# Antibody substitutions at the surface of a topoisomerase zinc finger domain

## The target and its site

The target is a DNA topoisomerase type IA zinc finger domain-containing protein from Bacilli, possibly represented here by just one domain. The site combines its N-terminal strands and cysteine-bearing loop with a helix and a nearby strand and turn.

Target sequence: MIGTCPKCQHHIVDKGEFLGCDNYPECKFTLPKKWSGKTIPKKNIQELLEKGTTSEIKGFKSKKGKNFNAKLKIVENRVTFDFDK

Starting antibody Fv: VH: EVQLQESGPSLVKPSQTLSLTCSVTGDYLTRQLRSWIRKFPGNKLEYMGYIDSDGKKKYHPSLKSRISITRDTSKNQHYLQLSSVTTEDTATYYCANASFVYWGEGTLVTVSA VL: DIVLTQSPATLSVTPGDSVSLSCRASQSVSKYLHWYQQKSHESPRLLIKYASQLSSGIPSRFSGSGSGTDFTLSINSVETEDFGMYFCQQTTSFPFTFGGGTKLEIK

Numbering is sequential along each chain and follows no antibody scheme. All structures and binding changes are computational predictions, not measurements. Each mutant is made from, and compared with, the working design, meaning the best so far.

## The CDRs around target Lys7, Glu50 and His11

Heavy-chain Asn97Asp/Tyr102Asn leaves predicted binding about the same. In CDR-H3, Asn97 donates a hydrogen bond to the target Glu50 backbone, whereas Asp97 bonds through its own backbone to target Gln9. The smaller Asn102 gives up the tyrosine's packing against target Lys51. A new salt bridge from heavy-chain Asp52 to target Lys7 may offset these losses, and the working design is unchanged.

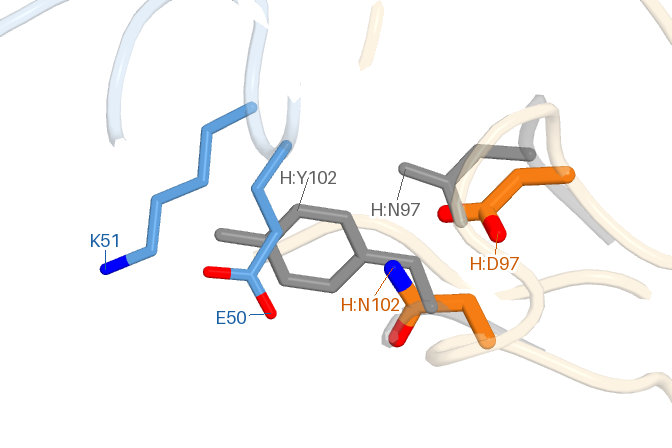
Heavy-chain Asn97Asp/Tyr102Asn near target Glu50 and Lys51, with old side chains gray, new ones orange and target residues blue. Only one of the repeated predictions is pictured each time, with dashes for its possible hydrogen bonds; some don't hold up in repeat predictions, and the text doesn't count them.

Heavy-chain Leu33Ile with light-chain Gln53Trp is expected to reduce affinity. Leu33, in CDR-H1, lies along target Lys7, Cys8 and Gln9 and forms a main-chain hydrogen bond with target Pro6, while Gln53, in CDR-L2, only grazes target Met1. The mutant cannot be placed reliably on the target, so neither isoleucine's branching nor tryptophan's bulk can be singled out.

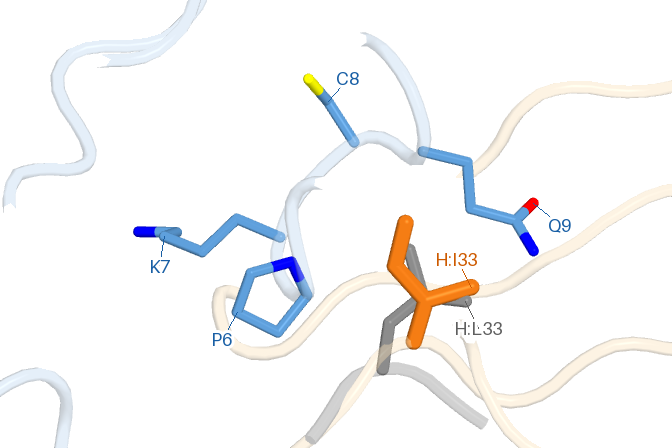
Heavy-chain Leu33Ile beside target Pro6, Lys7, Cys8 and Gln9.

Predicted binding is weaker for heavy-chain Asp52Met/Ser99Phe. Asp52, in CDR-H2, has marginal contact with target Lys7, and Ser99, in CDR-H3, rests on target Glu50 and hydrogen-bonds to its backbone. A phenyl ring may be too large for that space, but the mutant's binding mode is too uncertain to tell.

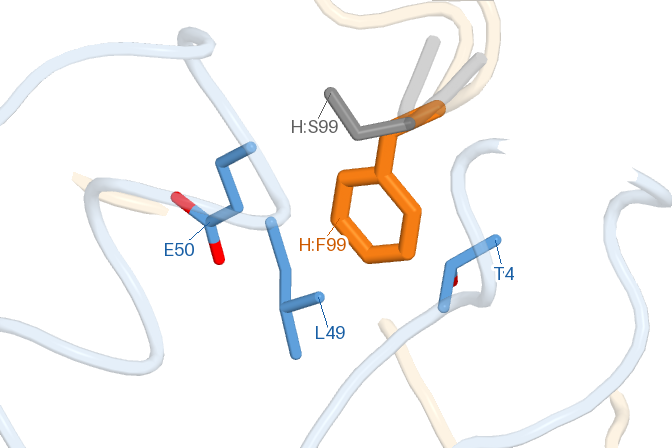
Heavy-chain Ser99Phe near target Thr4, Leu49 and Glu50.

Heavy-chain Ser53Leu with light-chain Tyr32Leu makes little difference to predicted affinity and is not retained. Leu53, in CDR-H2, trades a hydrogen bond to target Asn77 for packing against that residue and Lys7. Leu32, in CDR-L1, still covers target Met1 and His11 but loses the tyrosine's bond to target Asp22. Added nonpolar contact may balance the lost polar interactions.

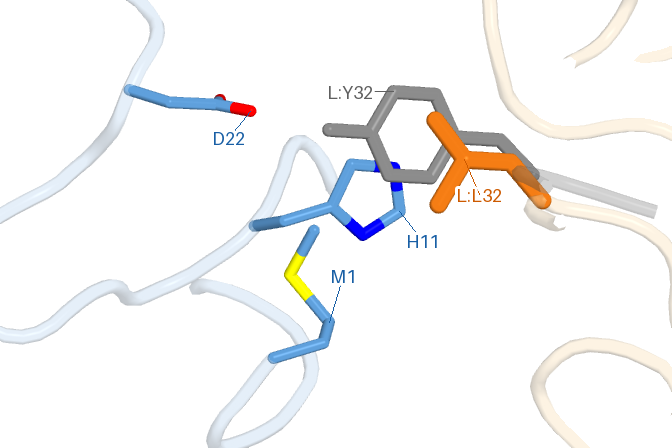
Light-chain Tyr32Leu with target Met1, His11 and Asp22.

Heavy-chain Ser99Ala with light-chain Phe96Leu is expected to enhance affinity greatly, and becomes the working design. Ala99 stays against target Glu50 without the serine's hydrogen bond, while Leu96, in CDR-L3, largely withdraws from target Gln9, which the phenylalanine contacts. Smaller side chains might let the target sit more comfortably, but the contacts neither explain the gain nor show which substitution supplies it.

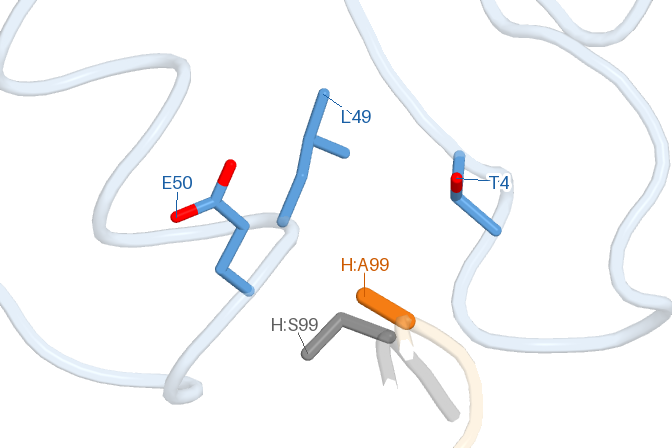
Heavy-chain Ser99Ala near target Thr4, Leu49 and Glu50.

With heavy-chain Ser53Asp and light-chain Tyr32Phe, predicted binding is weaker. Asp53 lies closer against target Lys7 than the serine does, though without forming a salt bridge, and Phe32 preserves the packing on target Met1 and His11. These contacts offer no clear reason for the decline.

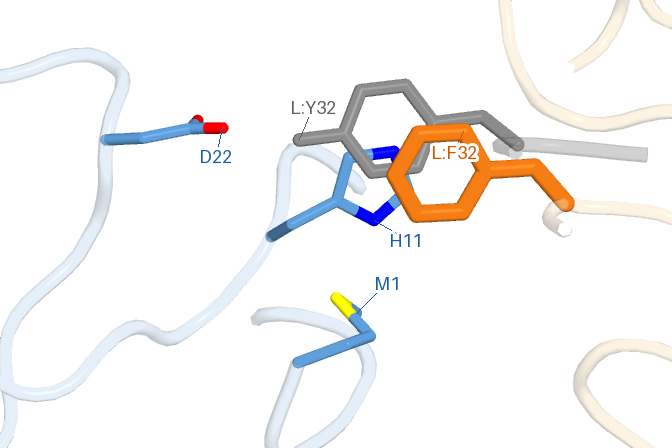
Light-chain Tyr32Phe with target Met1, His11 and Asp22.

## The loop around target Gln9 and the N-terminal strand

Heavy-chain Ser35His/Asp54Phe is expected to reduce affinity sharply. His35 loses the serine's hydrogen bond to target Gln9, and Phe54, in CDR-H2, replaces a salt bridge to target Lys7 with simple packing. The antibody shifts, and heavy-chain Tyr47 and Ala98 also lose their bonds to Gln9. Disruption of the polar network around this glutamine is a plausible cause.

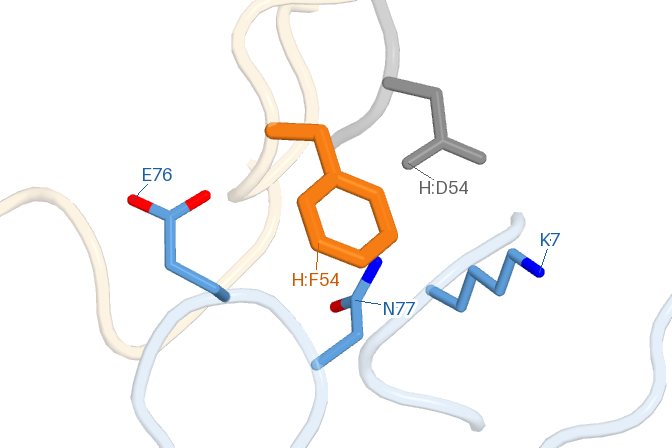
Heavy-chain Asp54Phe near target Lys7, Glu76 and Asn77.

Heavy-chain Ala98Val with light-chain Tyr50Gln weakens predicted binding. Val98, in CDR-H3, keeps contact with target Pro6 but presses against target Gln9 in place of alanine's backbone hydrogen bond, and heavy-chain Phe100 loses contact with Gln9. In CDR-L2, Gln50 touches only target Met1, giving up the tyrosine's bonds to target Gly3 and Thr4. Either substitution could be responsible.

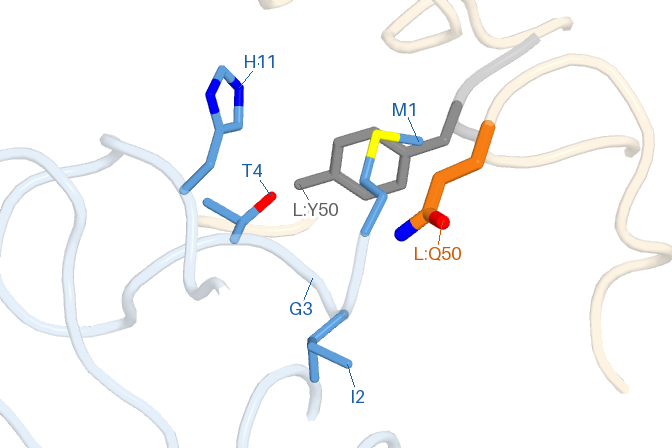
Light-chain Tyr50Gln beside target Met1 through Thr4 and His11.

Predicted affinity also falls for heavy-chain Phe100Tyr with light-chain Tyr32Leu. Leu32 maintains contact with target Met1 and His11, but Tyr100, in CDR-H3, no longer packs against target Gln9. The bond from heavy-chain Tyr47 to Gln9 and the salt bridge from heavy-chain Asp54 to target Lys7 both disappear. Since Tyr32Leu is tolerated in an earlier pairing, the added hydroxyl at heavy-chain position 100 is the likelier cause.

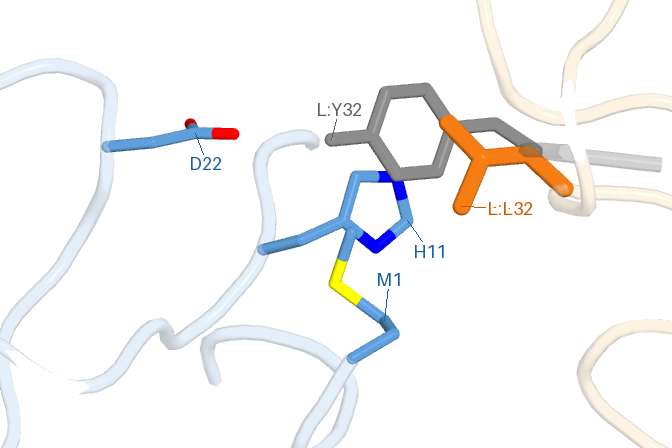
Light-chain Tyr32Leu alongside target Met1, His11 and Asp22.

Light-chain Lys31Ala/Tyr50Leu gives stronger predicted binding and is carried forward. In CDR-L1, a lysine with no stable target contact becomes an alanine that packs against target Met1. Leu50 also meets Met1, forgoing the tyrosine's bonds to target Gly3 and Thr4. Those bonds therefore appear dispensable, and a nonpolar surface may suit the methionine better.

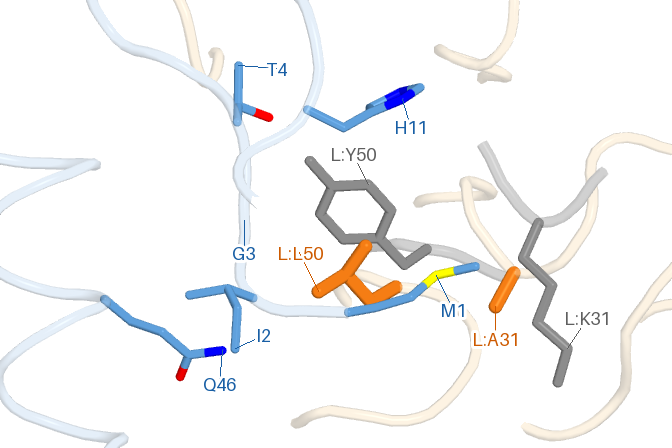
Light-chain Tyr50Leu and Lys31Ala near target Met1 through Thr4, His11 and Gln46.

## CDR-H1 and its light-chain counterparts

Heavy-chain Arg31Asp with light-chain Gln53Glu is expected to enhance affinity and becomes the working design. Arg31 by this stage only skims target Pro6, Lys7 and Ile74, whereas Asp31 packs against target Glu76 and hydrogen-bonds to its backbone. Glu53 keeps the glutamine's bond to target Gln46 and adds a salt bridge to target Lys42. Heavy-chain Tyr28 also settles onto target Gly52, Thr53 and Lys73. Both substitutions make the antibody more negative, which plausibly complements this lysine-rich surface.

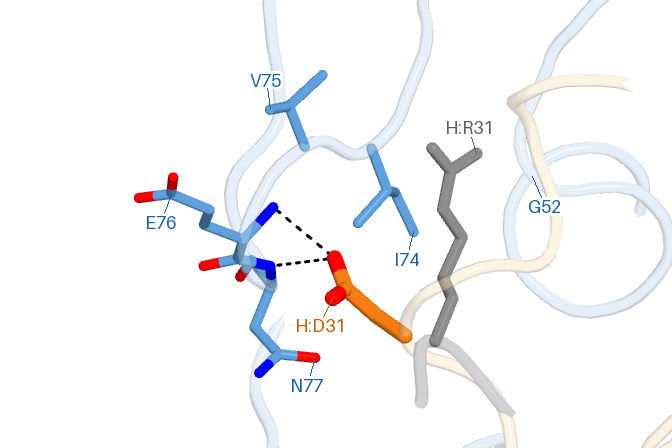
Heavy-chain Arg31Asp near target Gly52 and Ile74 through Asn77.

Predicted binding is weaker with heavy-chain Leu33Val and light-chain Thr91Gln. Val33 retains the main-chain bond to target Pro6 and contact with target Lys7 through Gln9, but no longer packs on the proline. Gln91, in CDR-L3, keeps the backbone bond to target His11 and adds bonds to target Thr4 and Gln9. These may fail to compensate for losses elsewhere, as heavy-chain Tyr28 leaves target Lys73 and Asp82, and heavy-chain Ala99 leaves target Glu50.

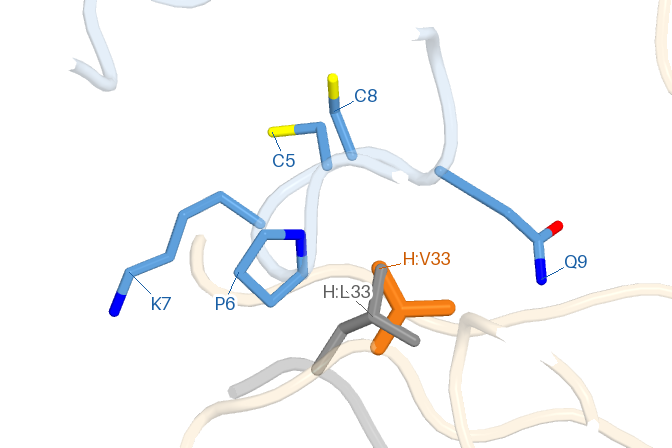
Heavy-chain Leu33Val beside target Cys5 through Gln9.

Heavy-chain Ala98Val with light-chain Leu96Gln makes predicted binding much weaker. Val98 extends the alanine's contact with target Pro6 to Thr4 and Gln9, and Gln96 hydrogen-bonds to Gln9, which the leucine scarcely reaches. Meanwhile heavy-chain Tyr28 loses its bond to target Asp82, and heavy-chain Val101 leaves target Lys51. Both mutants containing Val98 fare worse, suggesting crowding, although valine is never tested alone.

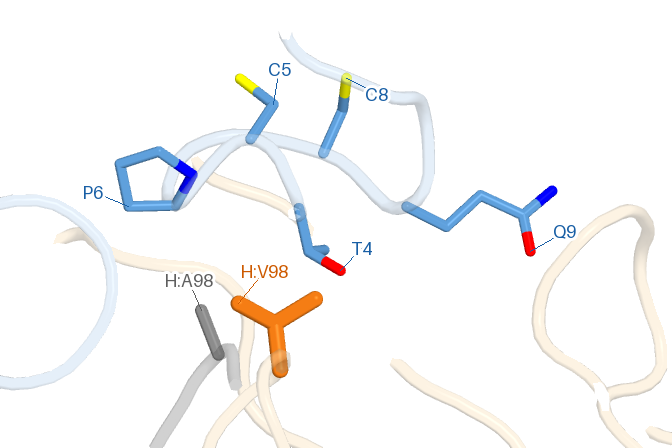
Heavy-chain Ala98Val near target Thr4, Cys5, Pro6, Cys8 and Gln9.

A large drop in affinity is predicted for heavy-chain Leu33Trp with light-chain Tyr32Asn. Trp33 loses the main-chain bond to target Pro6 and lies against target Cys8, Glu26 and Cys27, while Asn32 abandons target Met1 and His11 for His10. The antibody is repositioned, perhaps because the indole cannot fit the leucine's place or the small amide cannot cover the tyrosine's.

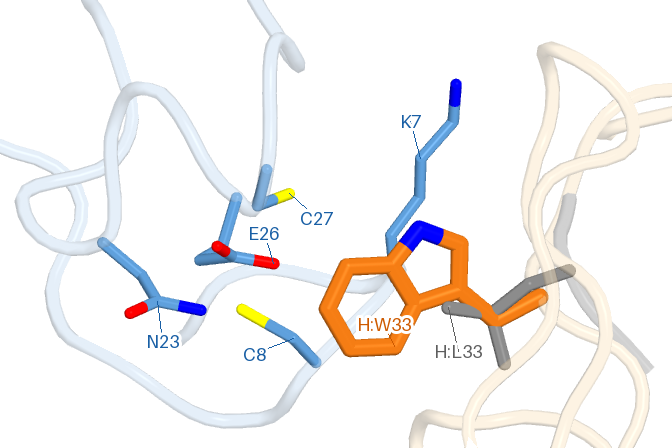
Heavy-chain Leu33Trp, with the old binder superimposed on the new pose, near target Lys7, Cys8, Asn23, Glu26 and Cys27.

Heavy-chain Leu29His/Asp54Ser leaves predicted affinity essentially level and is not retained. Leu29, in CDR-H1, merely brushes target Lys51, whereas His29 packs against target Ile74 and Val75 and bonds to their backbone. Ser54 forfeits the salt bridge to target Lys7, and heavy-chain Tyr28 loses its packing. The gains and losses may cancel.

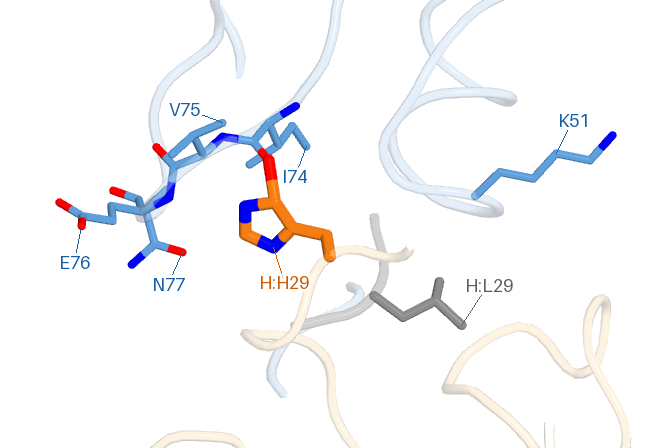
Heavy-chain Leu29His near target Lys51 and Ile74 through Asn77.

Predicted binding barely changes with heavy-chain Tyr28Ser/Asp31Asn, so the working design stands. Ser28 loses the tyrosine's packing on target Gly52, Thr53 and Lys73 and its bond to target Asp82. Asn31 keeps the bond to the target Glu76 backbone and packs against target Val75, while heavy-chain Ala98 regains a backbone bond to target Gln9. Neither the ring at position 28 nor the charge at position 31 appears essential.

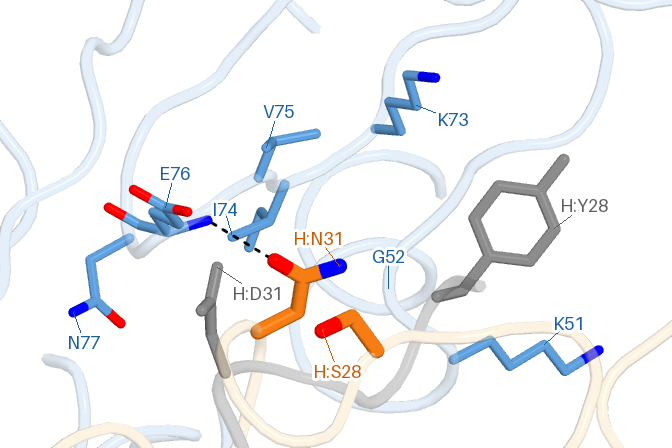
Heavy-chain Asp31Asn and Tyr28Ser near target Lys51, Gly52 and Lys73 through Asn77.

## The interface as a whole

The best design carries heavy-chain Arg31Asp/Ser99Ala and light-chain Lys31Ala/Tyr50Leu/Gln53Glu/Phe96Leu. Its interface is modelled with confidence, and its predicted binding is much stronger than that of the starting antibody.

Final sequence: VH: EVQLQESGPSLVKPSQTLSLTCSVTGDYLTDQLRSWIRKFPGNKLEYMGYIDSDGKKKYHPSLKSRISITRDTSKNQHYLQLSSVTTEDTATYYCANAAFVYWGEGTLVTVSA VL: DIVLTQSPATLSVTPGDSVSLSCRASQSVSAYLHWYQQKSHESPRLLIKLASELSSGIPSRFSGSGSGTDFTLSINSVETEDFGMYFCQQTTSFPLTFGGGTKLEIK

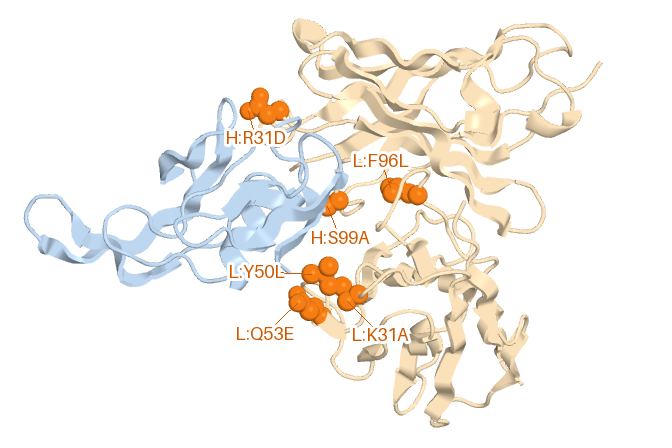
The final complex, with the target pale blue, the binder pale orange and side chains that differ from the start as orange spheres.

Because the substitutions come in pairs, preferences at individual positions remain inferences. At the central target loop, Pro6 through Gln9, the predictions favor heavy-chain Leu33, a small Ala98 and Phe100, with heavy-chain Ser35 and Tyr47 as hydrogen-bond partners for Gln9. Heavy-chain Ala99 against target Glu50, together with light-chain Leu96, gives the largest predicted gain. Target Met1 and His11 appear to suit nonpolar or aromatic cover from light-chain Ala31, Tyr32 and Leu50.

At the edges, the predictions favor light-chain Glu53 opposite target Lys42 and aspartate or asparagine at heavy-chain position 31 for the target Glu76 backbone. Light-chain Lys49 pairs with target Glu50, and heavy-chain Asp54 with target Lys7, though the latter bridge can be traded for other contacts. The models argue against bulkier residues at heavy-chain positions 33, 35, 98 and 99, against β-branching at position 33, and against adding hydrogen bonds near target Gln9 at the expense of the surrounding fit.